How can a small helical protein grip a patch made largely of loops, where greasy side chains lie among polar and positively charged ones? A binder has to cover exposed hydrocarbon without stranding a charge or crowding the surface. That is the problem posed by this site on a cyclase from Actinomycetes.

Target sequence: MAVSGSKEFDVKADPATVMAALVAVERLPEWSSAHKTVTVESTYDDGRPLRVRMTASVVGITDEQVVDYSYDGDKKLEWTLVSSTQQKQQDGSYILTPNADGGTHVEFALTIDPKIPVPGFLVKKAQKMALDTASKGLTKFVEG

Starting minibinder, 64 residues: SKEEMRLIREFLPKMRRELRRILRNMTGENRRKSLKKARGVSGLIAYMEALLAKLEAEDAAANQ

Computed backbone of the complex, before any changes:
């Protein structure tokens, strides 16, 4: 069963700065404890990552996954799952909107669906952990 | 929470049975795929056992 959720938060940096942090995917293990390794396999012409391979561990499950990123300027970053050892689906997005204080309002959305029969309450817990880790970790990484 | 502990206690036997089923149905042809799935299920079981122990300790402390 797929589980979807989102979290909104503000970061004290403009959207271009927040996007720069997000596209630095090889540094993801520095601020997301779930991510162990990240490798960029291909890029768009502007140098932003297109295909990314990563190893992540959540709820005791270690997963090697490949995702494809897409972008709308500094306004949006999305990804979809190309392949995974443990998941059927992973779709995510960051939507970045300038706020009144010169910073960025961030909406992070995530949908996950595991291949193995993970109890639904743990899938929800894993998603909440991912949403909380991203909000806290990204904020600290950017502002830090 | 007590609800999380109840759910973990309910699902742990189900996950252990699933692990045994994966291992029982392993063939030479599906061995690599089955081992990856078994490793995933085994990791989940260990996580659930550790989480349950933590929650039980927290619940006992709260009732002192």
């Amino acid at each position: 069963m797929a589980v979807s959720g989102s979290k909104e938060f503000d970061v004290k940096a403009d959207p271009a700065t927040v996007m720069a942090a997000l596209v630095a995917v090889e540094r993801l293990p520095e601020w997301s404890s779930a991510h162990k390794t990240v490798t960029v396999e291909s890029t768009y012409d502007d140098g932003r990552p297109l295909r990314v391979r990563m190893t992540a561990s959540v709820v005791g499950i270690t997963d090697e996954q490949v995702v494809d990123y897409s972008y709308d300027g500094d306004k949006k970053l999305e990804w979809t799952l190309v392949s995974s050892t443990q998941q059927k689906q992973q779709d995510g997005s960051y939507i970045l909107t300038p706020n009144a204080d010169g910073g960025t309002h961030v909406e992070f959305a995530l949908t996950i669906d595991p291949k193995i029969p993970v109890p639904g309450f743990l899938v929800k817990k894993a998603q909440k952990m991912a949403l909380d880790t991203a909000s806290k970790g990204l904020t600290k990484f950017v502002e830090g | 929470s007590k609800e999380e502990m109840r759910l973990i206690r309910e699902f742990l036997p189900k996950m252990r049975r699933e692990l045994r089923r994966i291992l029982r149905n392993m063939t030479g042809e599906n061995r690599r795929k089955s081992l990856k799935k078994a490793r995933g299920v085994s990791g989940l079981i260990a996580y659930m056992e550790a989480l349950l122990a933590k929650l039980e300790a927290e619940d006992a402390a709260a009732n002192q």

Every structure and every verdict on binding here comes from computation, with no laboratory measurement behind it.

In the starting model, binder helix 1 lies along target Pro117, Pro119 and Phe121, while helix 2 meets target Val59, Ile61, Gln86, Ile116, Val118 and Leu122. Each round makes one mutation in the best design so far and is judged against that design.

## Round 1

Q: What does Y47Q, on binder helix 2, do?

A: It is strongly disfavored by the calculation. Tyr47 rests against target Val59, whereas the glutamine variant cannot be placed reliably on the target. Glutamine can still form hydrogen bonds, but probably cannot replace the broad ring.

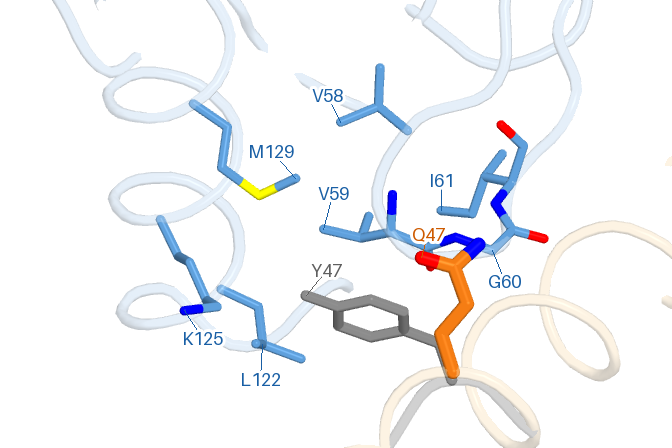
Y47Q overlaid on the earlier pose near target Val59 and Leu122, with the old side chain gray, the new one orange and target residues blue. Each close-up shows one of several predicted models, with close polar atoms joined by dashes; some don't hold up in repeat predictions, and the text doesn't count them.

## Round 2

Q: How does E18L, on helix 1, fare?

A: It is predicted to be very helpful and is carried forward. Both side chains contact target Pro117, but leucine likely suits that nonpolar ring better than a carboxylate, which prefers water. The gain comes even though binder Met15 loses its contact with the same proline.

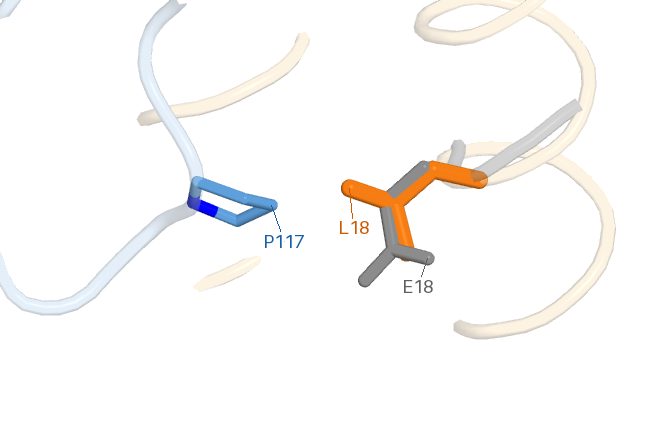
E18L beside target Pro117.

## Round 3

Q: What happens when F11S removes a ring from helix 1?

A: The mutation is predicted to be harmless, but brings no gain and is not kept. Phe11 lies against target Pro119 and Phe121, which serine only grazes. A visible hydrophobic contact can apparently contribute little.

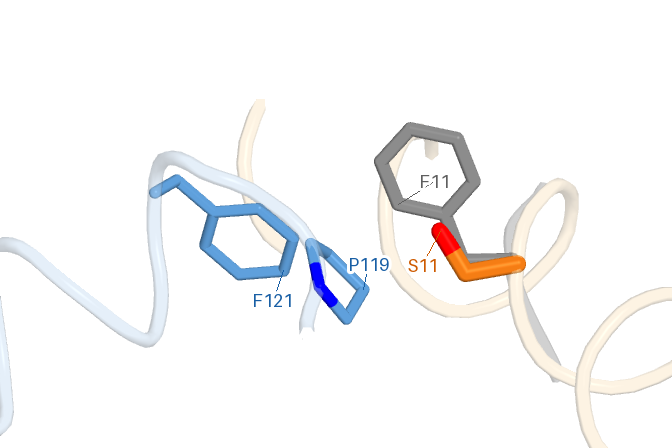
F11S with target Pro119 and Phe121.

## Round 4

Q: What follows when V41W enlarges a side chain on helix 2?

A: The calculation strongly disfavors it. Tryptophan keeps valine's contact with target Ile116 and also reaches Pro117, but binder Lys37 loses its hold on Ile116. The bulky ring may disturb the neighboring fit more than its added contact repays.

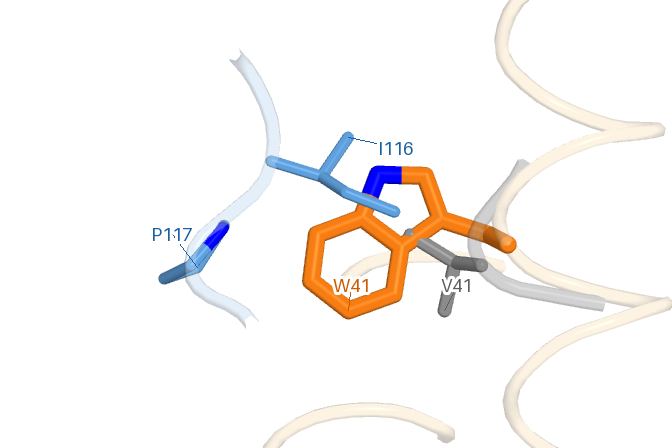
V41W with target Ile116 and Pro117.

## Round 5

Q: What is the effect of Y47A?

A: It is predicted to be very harmful. The model no longer settles on a trustworthy arrangement of the two proteins. Alanine's lone methyl group is presumably too short to cover target Val59 as tyrosine does.

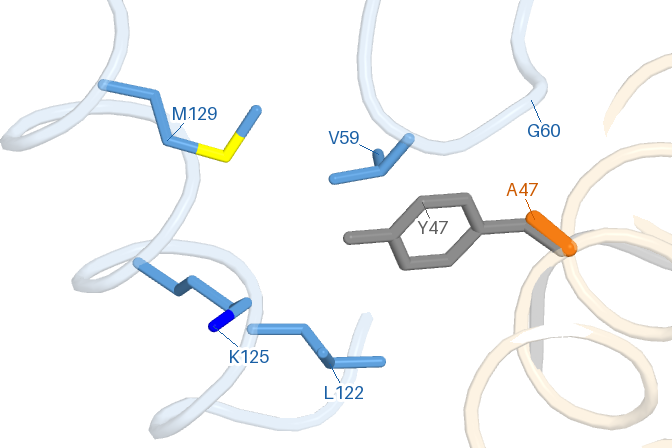
Y47A overlaid on the earlier pose near target Val59 and Gly60.

## Round 6

Q: How does the design respond to L44E, on helix 2?

A: This is heavily disfavored by the calculation. Leu44 nestles against target Ile61 and Val118, and with glutamate the binder's placement becomes uncertain. A charge there would likely shed its water without finding a polar partner.

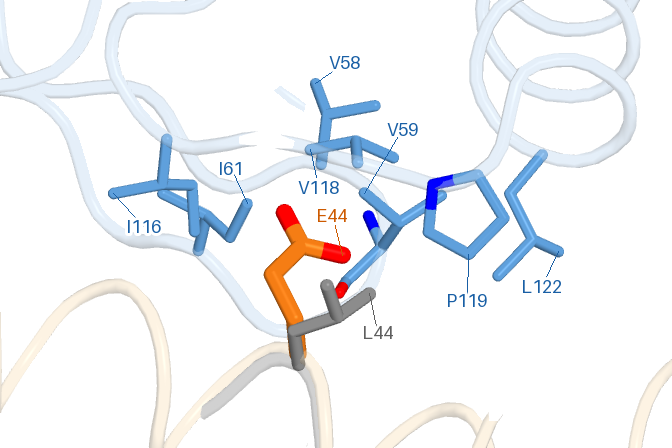
L44E overlaid on the earlier pose near target Ile61 and Val118.

## Round 7

Q: What comes of K33E, a charge reversal on helix 2?

A: It is favored by the calculation and joins E18L in the best design so far. Lys33 has no stable partner, whereas Glu33 forms a salt bridge with target Lys115. The benefit could come from that attraction or from removing repulsion between two lysines.

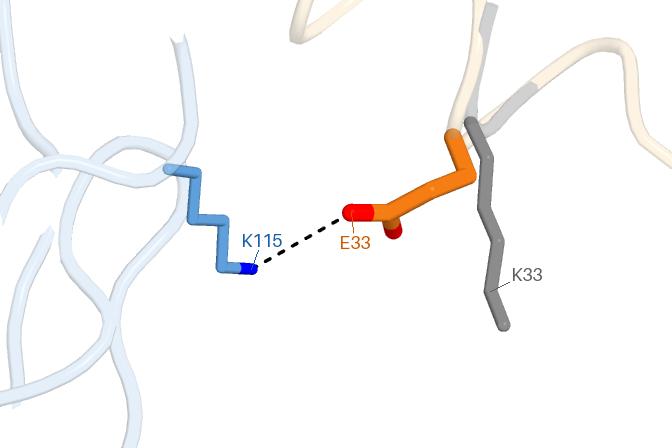
K33E beside target Lys115.

## Round 8

Q: What happens when G40M adds a side chain to helix 2?

A: The mutation is predicted to be very harmful. Gly40 only brushes target Ile61, Gln86 and Ile116. Methionine presses against the latter two, but binder Glu33 loses its salt bridge and Lys37 its contact with target Ile116. Glycine may be what lets the helix sit close.

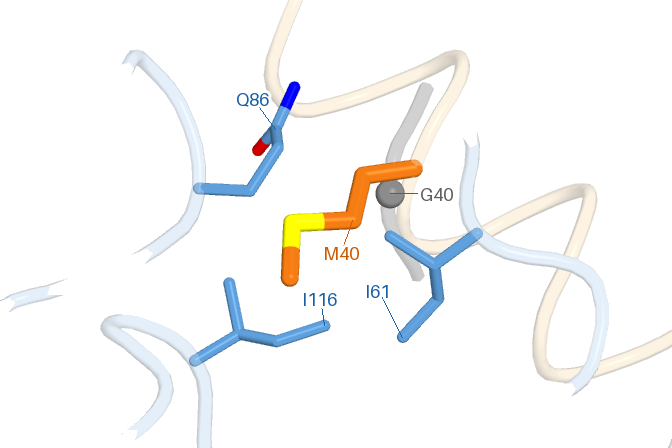
G40M among target Ile61, Gln86 and Ile116.

## Round 9

Q: How does Y47F, which removes a hydroxyl group, fare?

A: It is strongly disfavored by the calculation. Phenylalanine still meets target Val59, though the bridge from binder Glu33 to target Lys115 disappears. The hydroxyl seems to matter, but no hydrogen bond to the target is seen that would explain why.

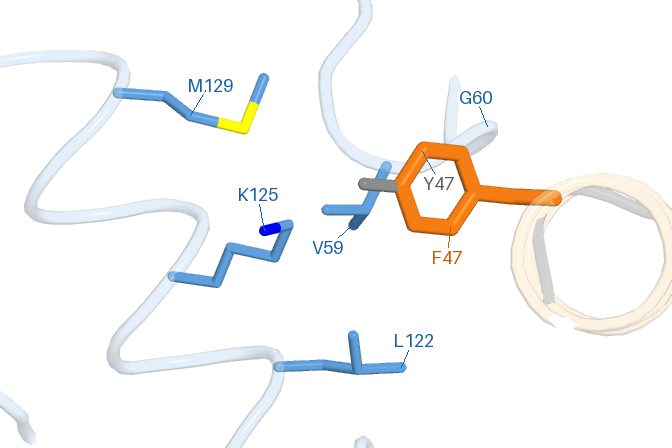
Y47F with target Val59, Gly60 and Lys125.

## Round 10

Q: What does G40N, which introduces a polar amide, do?

A: The calculation disfavors it by a wide margin. Unlike glycine, asparagine leans fully on target Ile61 and hydrogen-bonds to the Thr62 backbone. However, binder Glu4 and Glu33 lose salt bridges to target Lys125 and Lys115, and binder Lys36 leaves target Thr85. The local gains appear to cost the wider fit.

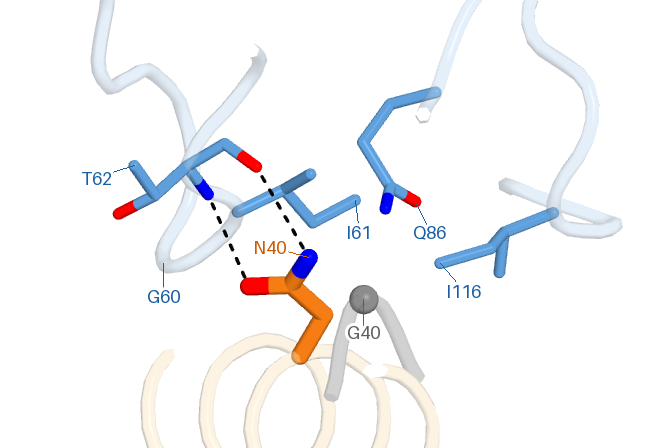
G40N with target Ile61 and Thr62.

## Round 11

Q: What is the outcome of L7E, on helix 1?

A: It is predicted to be very harmful. Glutamate touches target Phe121 as leucine does, but its charge is probably a poor match for that ring. Binder Met15, Tyr47 and Met48 pick up contacts while Glu33 loses its salt bridge, suggesting an unprofitable shift in the interface.

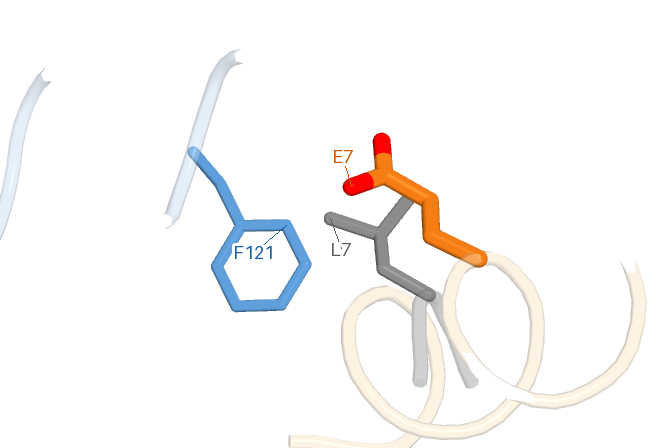
L7E beside target Phe121.

## Round 12

Q: What about Y47I, which trades a ring for a branched hydrocarbon?

A: This is sharply disfavored by the calculation. Tyrosine's contact with target Val59 gives way to a complex too uncertain to interpret. Hydrophobicity alone seems insufficient at this position.

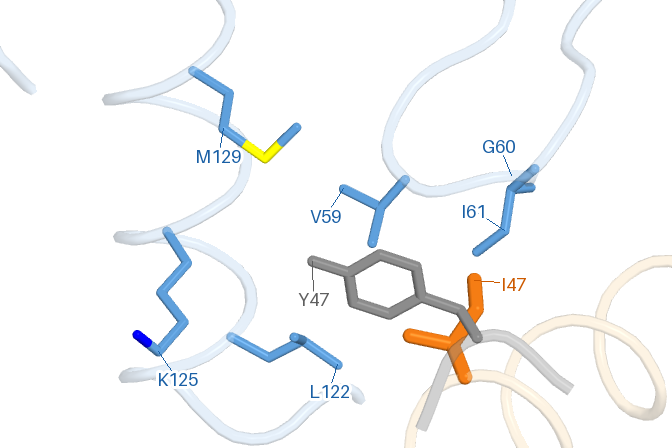
Y47I overlaid on the earlier pose near target Val59 and Ile61.

## Round 13

Q: How does K36N, on helix 2, turn out?

A: It is predicted to be helpful and is carried forward. Asparagine, like lysine, touches target Thr85 and makes a backbone hydrogen bond with Gln86, so the contacts do not explain the gain. Shedding a long, positively charged side chain is one possible reason.

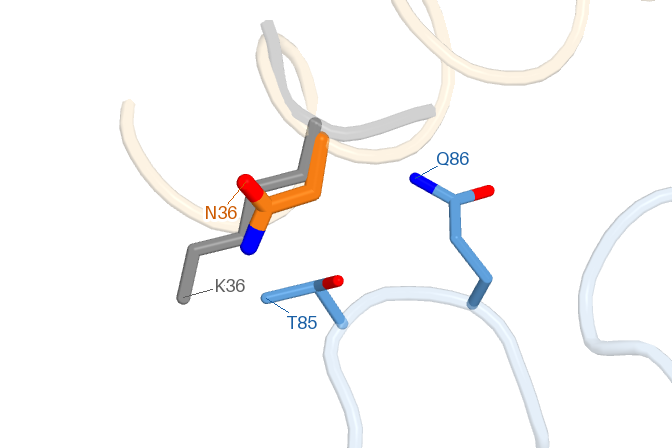
K36N with target Thr85 and Gln86.

## Round 14

Q: What does N36H do at the same position?

A: The calculation is indifferent, and Asn36 stays. Histidine preserves both the contact with target Thr85 and the backbone hydrogen bond with Gln86, so the asparagine amide seems not to be specifically required.

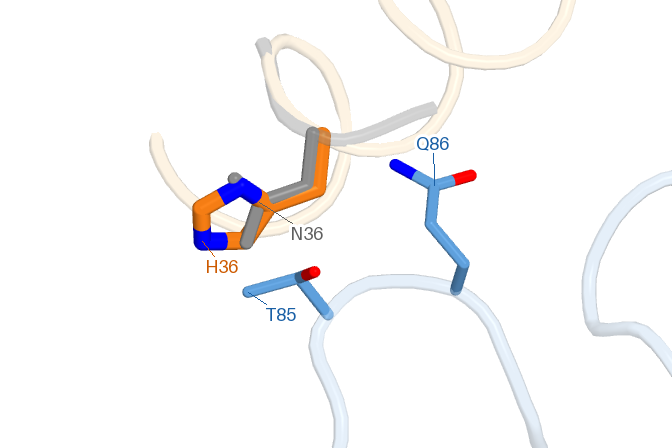
N36H with target Thr85 and Gln86.

## Round 15

Q: What is the effect of G40W?

A: It is predicted to be very harmful. Where glycine skims target Ile61, Gln86 and Ile116, tryptophan leaves no dependable model of the complex. Flexible, polar and aromatic replacements all fare badly here, which points to a lack of room.

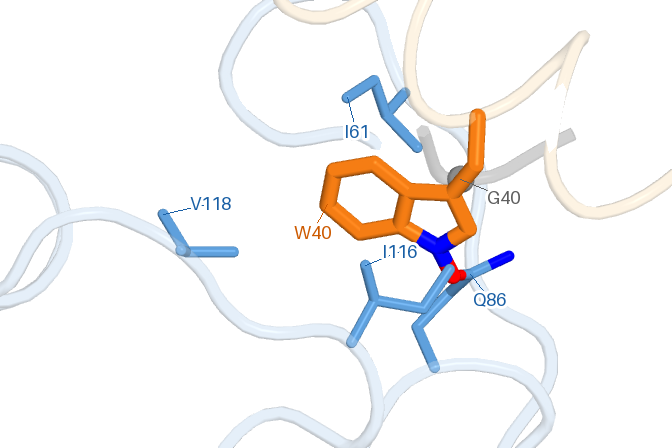
G40W overlaid on the earlier pose among target Ile61, Gln86 and Ile116.

## Round 16

Q: What happens when E33M removes a negative charge?

A: The mutation is predicted to be harmless, though without a gain Glu33 stays. Methionine gives up the salt bridge to target Lys115 and finds no lasting contact of its own. This suggests that K33E helps mainly by removing the binder's lysine.

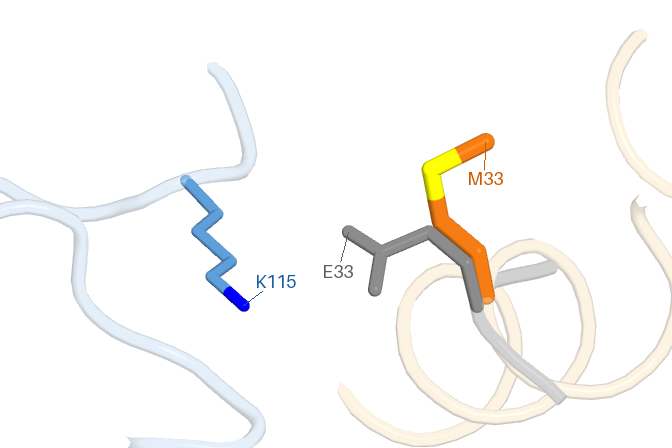
E33M near target Lys115.

## Round 17

Q: How does Y47Q fare with E18L+K33E+K36N in place?

A: It is again strongly disfavored by the calculation. Tyr47 now covers target Val59 and Gly60, and glutamine once more leaves the binder's position in doubt. Improvements elsewhere do not appear to make the tyrosine dispensable.

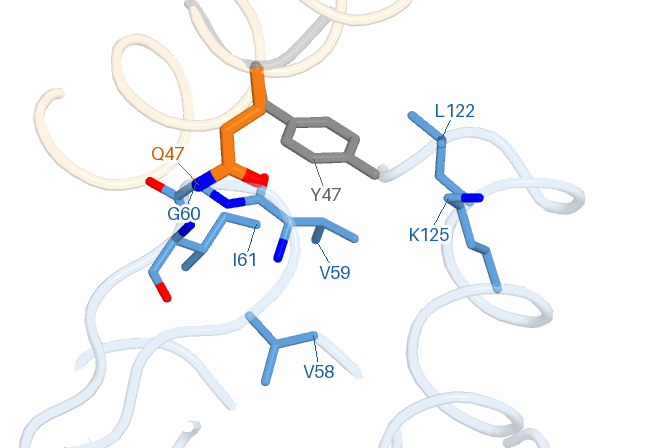
Y47Q overlaid on the earlier pose near target Val59, Gly60 and Ile61.

## Round 18

Q: What does E4N, near the start of helix 1, change?

A: It is predicted to be neutral and is not kept. Either side chain touches target Phe121, and a new contact between binder Met48 and target Pro119 brings no clear benefit. The charge at position 4 seems optional.

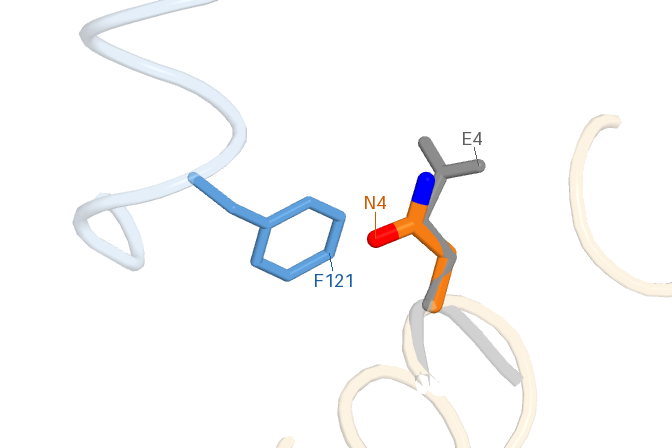
E4N beside target Phe121.

## Round 19

Q: What follows when I8Y adds a ring to helix 1?

A: The calculation neither favors nor disfavors it, so Ile8 stays. Tyrosine keeps the contact with target Phe121 and extends to Leu122, while binder Met15 reaches target Pro119. There seems to be room for a larger residue, but no reward for it.

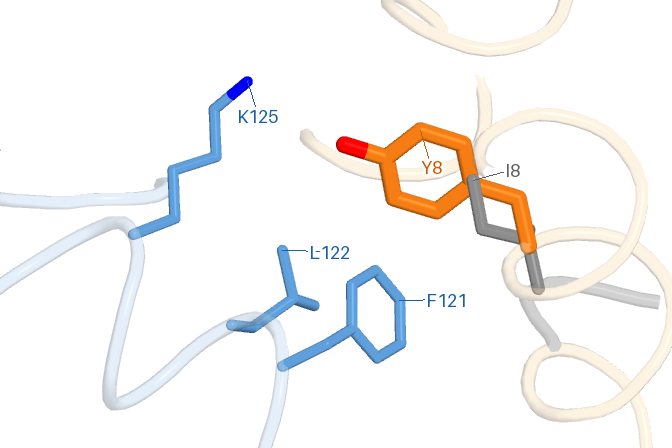
I8Y with target Phe121, Leu122 and Lys125.

## What the predictions favor

The best design overall carries E18L+K33E+K36N. It ranks far above the start in predicted binding, and its interface is modelled with confidence.

Final sequence: SKEEMRLIREFLPKMRRLLRRILRNMTGENRRESLNKARGVSGLIAYMEALLAKLEAEDAAANQ

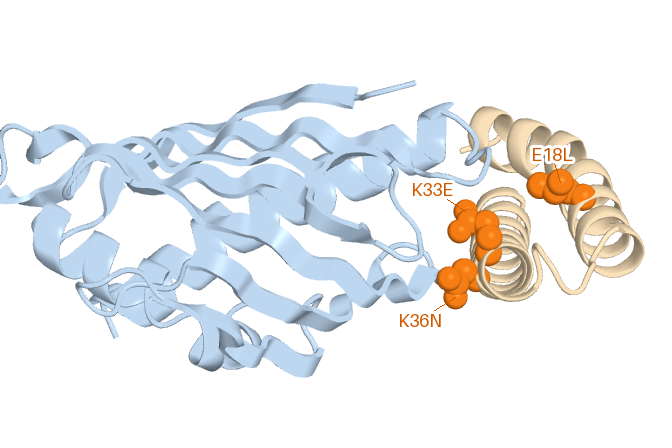
The whole final complex, with the target pale blue, the binder pale orange and the side chains that differ from the start as orange spheres.

On binder helix 2, the predictions favor Tyr47 against target Val59 and Gly60, with even phenylalanine a poor substitute, and nonpolar Leu44 against target Ile61 and Val118. They also favor a low profile near target Ile116, with glycine at binder position 40 and compact valine at 41.

On helix 1, they favor leucine over glutamate at positions 7 and 18, facing target Phe121 and Pro117 respectively. Binder positions 4, 8 and 11 touch the target too, but tolerate the replacements tried.

At the polar edge, they favor replacing the binder's lysines: glutamate or methionine serves at 33, near target Lys115, and asparagine or histidine at 36, beside target Thr85 and Gln86. For predicted binding, the things to avoid are lysine at those two positions, acidic groups at 7, 18 and 44, extra bulk at 40 and 41, and the loss of Tyr47.